Engineer: The target is a DUF416 family protein from Chitinophagaceae.

Target sequence: MPLLYATYKEEIKPLVEKLPEEKLLFAAVWTADYLDRQYGIYFNHIGHKEERDVLQNAIAFLWNVVDDAAAINLTEQRRHLKLVRNIDIDNLDFAIPDQCGILKIMEATESALVFVKNKNVNNVVDIGWHPIEVLNSVKDSVIPWYETPPNYEIDDPFFKEELTAQMRLYSFLNSNEPVSSAEKKIFRL

Starting nanobody: QVQLVESGGGLVQAGDSLRVSCAGSGFEYGPDIWGWFRQAPGKEREFVASIKTFGRKNYADSVRGRFTISRDNAESMMYLQMNSLKPEDTAVYYCAASEEYSDASDDPEYYAYWGQGTQVTVSS

Modelled complex:
Amino acid sequence: MPLLYATYKEEIKPLVEKLPEEKLLFAAVWTADYLDRQYGIYFNHIGHKEERDVLQNAIAFLWNVVDDAAAINLTEQRRHLKLVRNIDIDNLDFAIPDQCGILKIMEATESALVFVKNKNVNNVVDIGWHPIEVLNSVKDSVIPWYETPPNYEIDDPFFKEELTAQMRLYSFLNSNEPVSSAEKKIFRL
Amino acid sequence: QVQLVESGGGLVQAGDSLRVSCAGSGFEYGPDIWGWFRQAPGKEREFVASIKTFGRKNYADSVRGRFTISRDNAESMMYLQMNSLKPEDTAVYYCAASEEYSDASDDPEYYAYWGQGTQVTVSS
């Protein structure tokens, strides 16, 4: 059984909602970039490299905003968001883990672009859920739900590596240390 | 300005199928979410279906399995395929959209833009 979003949100939102905007944006882009590193190759496998290029260009723009918030270009933010929202890939089965990964790259990147303008902390909480949703899809594909009891706890060993990485990030972000794209792989490979 | 225009409504018999369409124009970024709502005489407007940018769909329980929402990004269109229609599906069907990020919503307050509606009438 999957980890429940409500359980995740109850544990994570208090850690995220206290962060200043620049650290919230870091967390959002850190996750979108990670999803692309983990799952982005599957765009190529299904013949959609051009769509991946759109997402990678948007992520690069987002890292530039992390590195220099004073140089925010809302015209470029709108351009990237429009291009990302125009991605239309037919025949994806989001129950398949690799294709769920593709969806979550797109959703995380879109939501991070929107955050540049709207500054809504819930965007960051929702982006953090996306890697968990891919892991839920993986768990369902290799551990049939009818063979194992449901596990709704945030301490579930199946999700431990990802949840540990997020908790370490939020602890680091709550420090006085500045952040930049130089730390984009912190706590994740 | 964003404009949404519905089409394809009409009079059909129970058990028939009908497809309604929504044409959008004037979006700054493109919609994050499209939705269909409906309003029968004397009733409140109710959620029918929604579709997020990358194809994630949500349906009201009363239509799940009979209706299919879809979109065409290139043409800025949204569609609702309505199969196995029942007299209780009779309503004005409204297209709605928003450019603001949302966690997929069945609440009309999350939708910034609305069409004028198209009548669907299902006779016994």

Analyst: All structures and effects here come from comparing computed models of the complex, not from measurements.

Engineer: What does E99L, in the binder's CDR3, do?

Analyst: It is expected to hurt badly. Glu99 hydrogen-bonds through its backbone to target Arg85, and with leucine the binder has no reliable placement. Leucine has the same backbone, so the acidic side chain may matter for loop shape or attraction to Arg85.

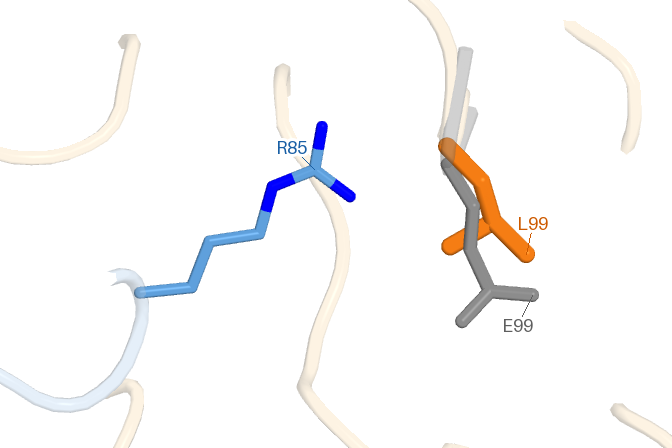
E99L is laid onto the earlier design's pose, with the old side chain gray, the new one orange and target Arg85 blue. These views use one predicted model apiece and draw its polar contacts as dashes; the text counts only contacts that most of the models share.

Engineer: And F54G, in CDR2?

Analyst: This should also hurt greatly. Phe54 lies against target Val84, Leu103, Met106, Glu107 and Glu110. With glycine the pose becomes uncertain, probably because nothing fills that partly hydrophobic patch.

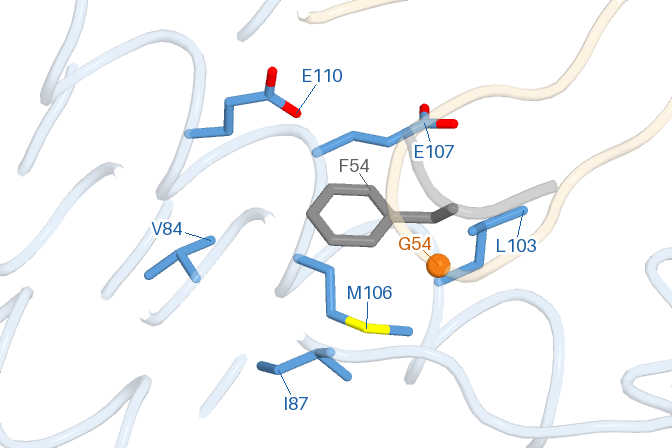
F54G is shown with target Val84, Leu103, Met106, Glu107 and Glu110.

Engineer: What about F54Y together with D103N in CDR3?

Analyst: The pair is expected to hurt severely. Tyrosine adds a hydroxyl to the ring, while asparagine removes a negative charge near target Asp126. No dependable pose emerges, and neither substitution can be blamed separately.

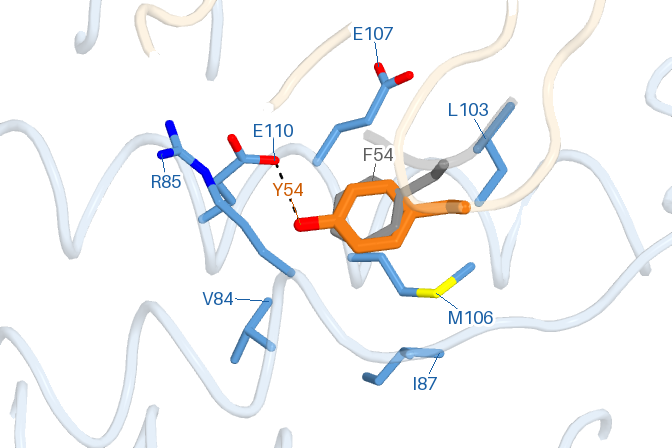
F54Y is shown with target Val84, Arg85, Met106 and Glu110.

Engineer: How does F54T fare alone?

Analyst: It is predicted to hurt badly, again leaving the placement unresolved. Threonine is probably too small and polar to replace the ring against target Val84 and Met106. The starting nanobody remains the best design so far.

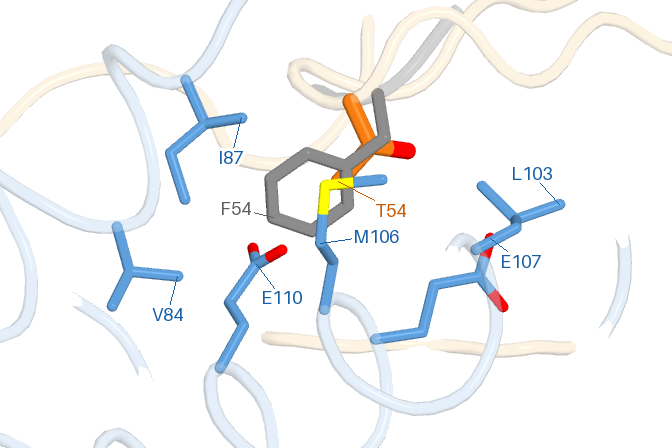
F54T appears among target Val84, Ile87, Met106 and Glu107.

Engineer: What happens with Y29T, in CDR1?

Analyst: That is expected to help, and it carries forward. Threonine keeps tyrosine's contacts with target Arg78 and Leu81 and adds a hydrogen bond to target Arg85, a plausible source of the gain. Elsewhere, binder Arg71 gains a salt bridge to target Asp88, while binder Asp32 loses its bridge to Arg85 and binder Phe54 leaves target Leu103.

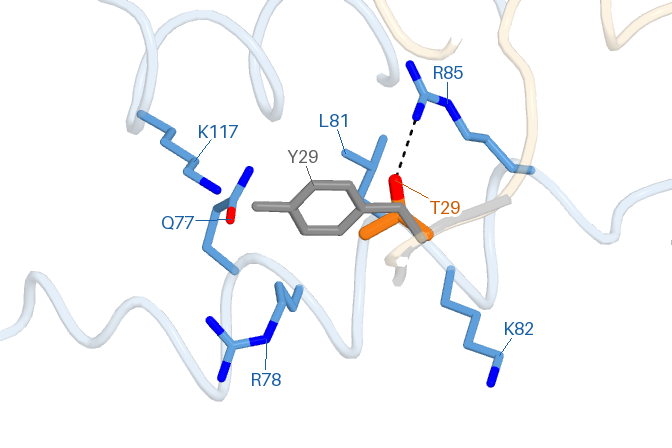
Y29T is shown with target Arg78, Leu81 and Arg85.

Engineer: And adding D32S in the same loop?

Analyst: It should help too. Asp32 sits near the like-charged target Glu110, whereas serine only grazes Glu110 and Arg85. With the salt bridge already gone, removing the charge probably relieves repulsion at little cost. The best design so far now has Thr29 and Ser32.

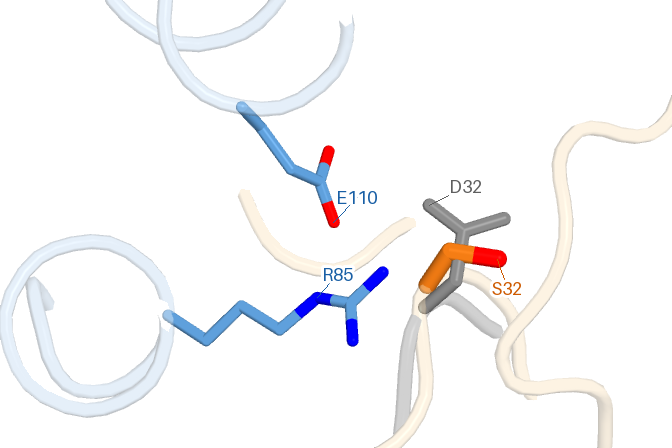
D32S is shown beside target Arg85 and Glu110.

Engineer: What does T53H do in CDR2?

Analyst: It is expected to hurt a great deal, so Thr53 stays. Both residues rest against target Arg85, and binder Phe54 even regains target Leu103. The contacts don't explain the loss, though histidine may be too bulky here.

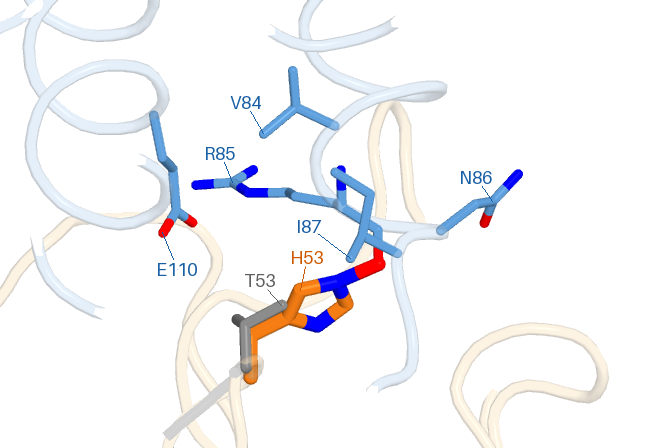
T53H appears with target Val84, Arg85 and Glu110.

Engineer: How about Y101R, in CDR3?

Analyst: No real change is expected, and it isn't kept. Tyr101 leans on target Asp126, while arginine only brushes target Asn120. That suggests the tyrosine contact contributes little.

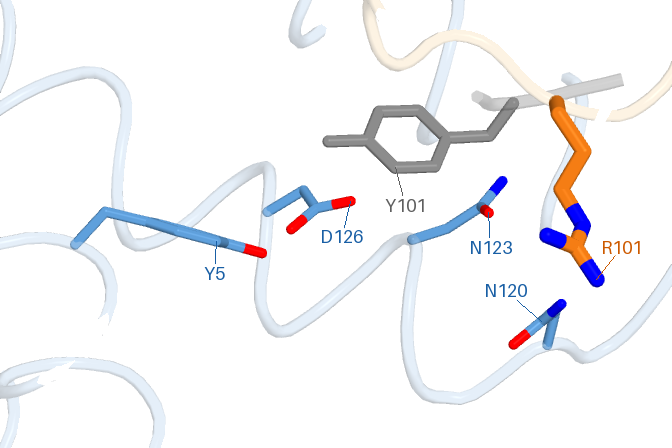
Y101R is shown with target Asn120, Asn123 and Asp126.

Engineer: And E99D?

Analyst: The predicted effect is neutral, so Glu99 stays. Aspartate preserves the backbone hydrogen bond to target Arg85. Binder Thr53 gains contact with target Glu110, while framework Asn73 loses its hydrogen bond to the backbone of target Ile87. Set beside leucine, this suggests that charge matters more than length.

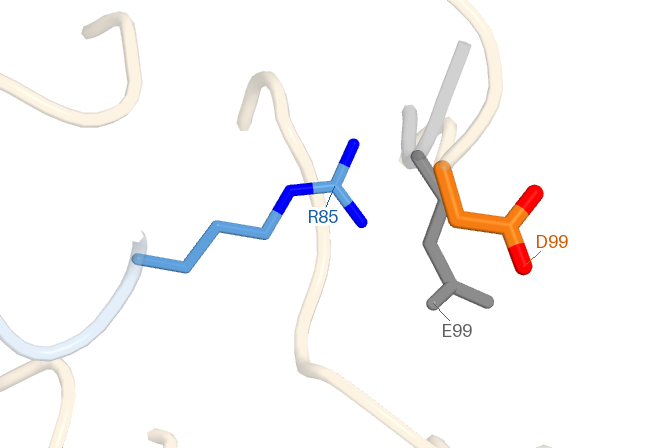
E99D is shown beside target Arg85.

Engineer: What about Y101V?

Analyst: This substitution is expected to help, and it joins the best design so far. Valine gives up target Asp126 and settles against target Glu110, Ser111 and Val114. A short, branched hydrophobic side chain seems to fit this helix face better than tyrosine or arginine.

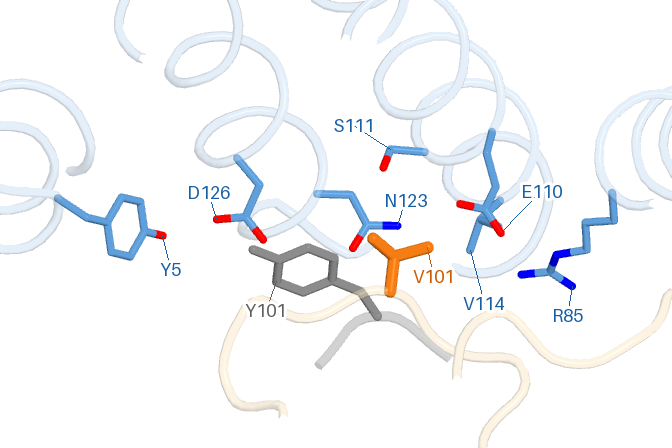
Y101V appears with target Glu110, Ser111, Val114 and Asp126.

Engineer: With that in place, what does E99Y do?

Analyst: It should hurt sharply and is dropped. The backbone bond to target Arg85 survives, and binder Thr53 and Phe54 gain packing. However, binder Glu28 loses a salt bridge to target Lys117, binder Asn73 its bond to target Ile87, and binder Val101 its contact with target Val114. An acid at position 99 may help seat the wider interface.

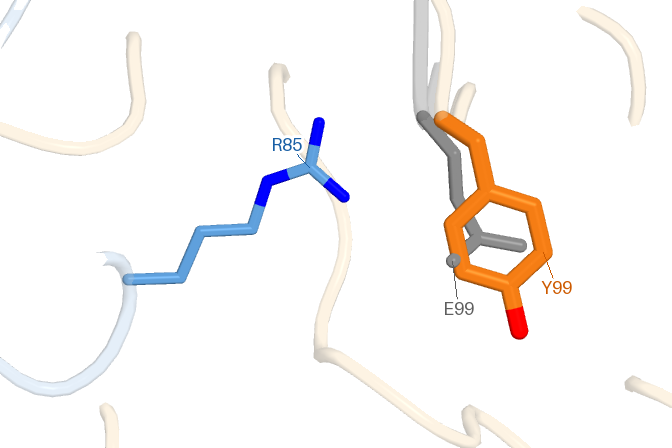
E99Y is shown beside target Arg85.

Engineer: What if T29Y restores the original tyrosine?

Analyst: That is expected to hurt, so Thr29 remains. Tyrosine still touches target Arg78 and Leu81, but hydrogen-bonds to target Lys117 instead of Arg85. This supports the idea that Arg85 is the more useful partner.

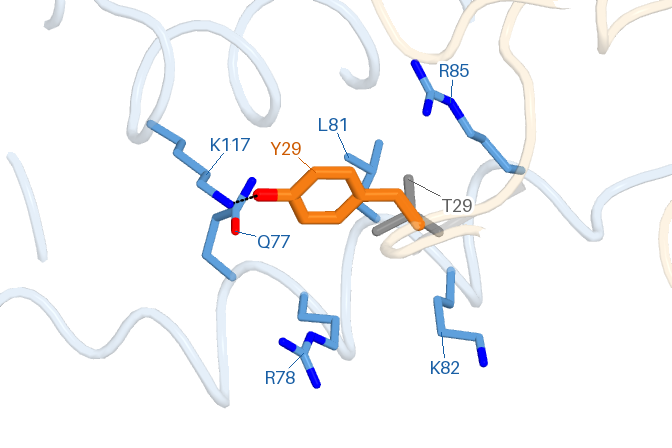
T29Y is shown with target Arg78, Leu81, Arg85 and Lys117.

Engineer: How does P31Y in CDR1 fare together with T53M?

Analyst: The combination is predicted to hurt heavily, and neither is kept. Pro31 skims target Arg85 and Thr53 presses against it, but the variant has no trustworthy pose. Larger side chains may crowd Arg85, or losing proline may loosen the loop; the effects can't be separated.

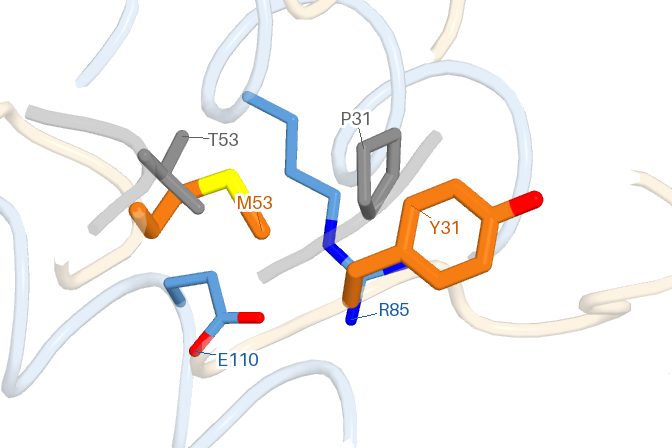
P31Y and T53M are shown with target Arg85 and Glu110.

Engineer: And E28F, in CDR1?

Analyst: It is expected to make little difference, so Glu28 stays. Phenylalanine loses the salt bridge to target Lys117 but still lies against target Arg78, adding a backbone hydrogen bond to it. Binder Arg71 also gains a salt bridge to target Asp90, so the changes may offset each other.

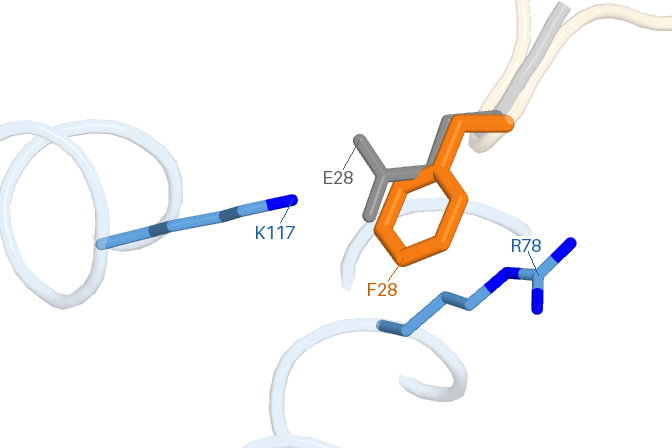
E28F appears with target Arg78 and Lys117.

Engineer: What about S98T with D103Y, both in CDR3?

Analyst: Together they are expected to help, and both are kept. Neither serine nor threonine at 98 touches the target consistently. Tyr103 removes the like charge near target Asp126 and lies against target Tyr5 and Trp129. Binder Thr53 also gains packing with target Glu110, and binder Val101 with target Asn123. The aromatic contacts offer a plausible explanation, but no variant isolates either substitution.

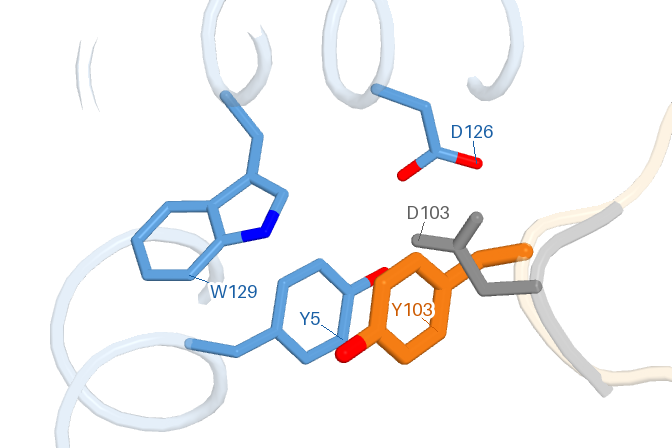
D103Y is shown with target Tyr5, Asp126 and Trp129.

Engineer: Which design comes out best overall?

Analyst: The one carrying Y29T, D32S, S98T, Y101V and D103Y, which together are expected to help greatly relative to the start.

Final sequence: QVQLVESGGGLVQAGDSLRVSCAGSGFETGPSIWGWFRQAPGKEREFVASIKTFGRKNYADSVRGRFTISRDNAESMMYLQMNSLKPEDTAVYYCAATEEVSYASDDPEYYAYWGQGTQVTVSS

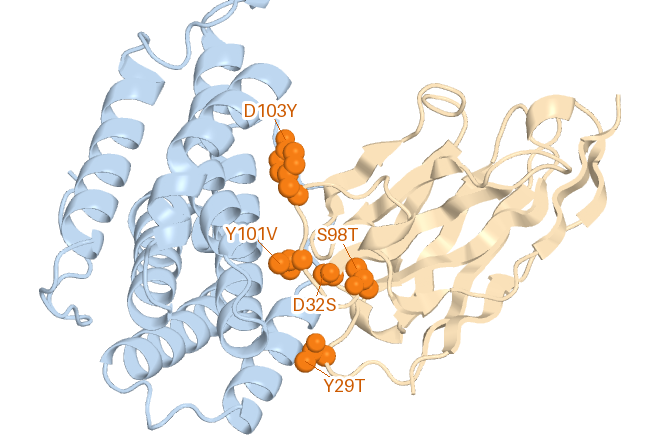
The final complex shows the target in pale blue and the binder in pale orange, with side chains changed from the start as orange spheres.

Engineer: So what does this target want from a binder?

Analyst: The predictions favor surrounding target Arg85 with hydrogen bonds, from binder Thr29 and the backbones of Gly30 and Glu99, with compact Thr53 alongside. They favor an acid at binder position 99, and phenylalanine at 54 against target Val84 and Met106.

They also favor a small neutral residue at binder position 32, valine at 101 against target Val114 and, with Thr98 present, tyrosine at 103 against target Tyr5 and Trp129. Binder position 28 accepts glutamate or phenylalanine.

They argue against shrinking the binder's Phe54, enlarging its Thr53 or Thr29, putting leucine or tyrosine at 99, or leaving an unpaired acid beside target Glu110.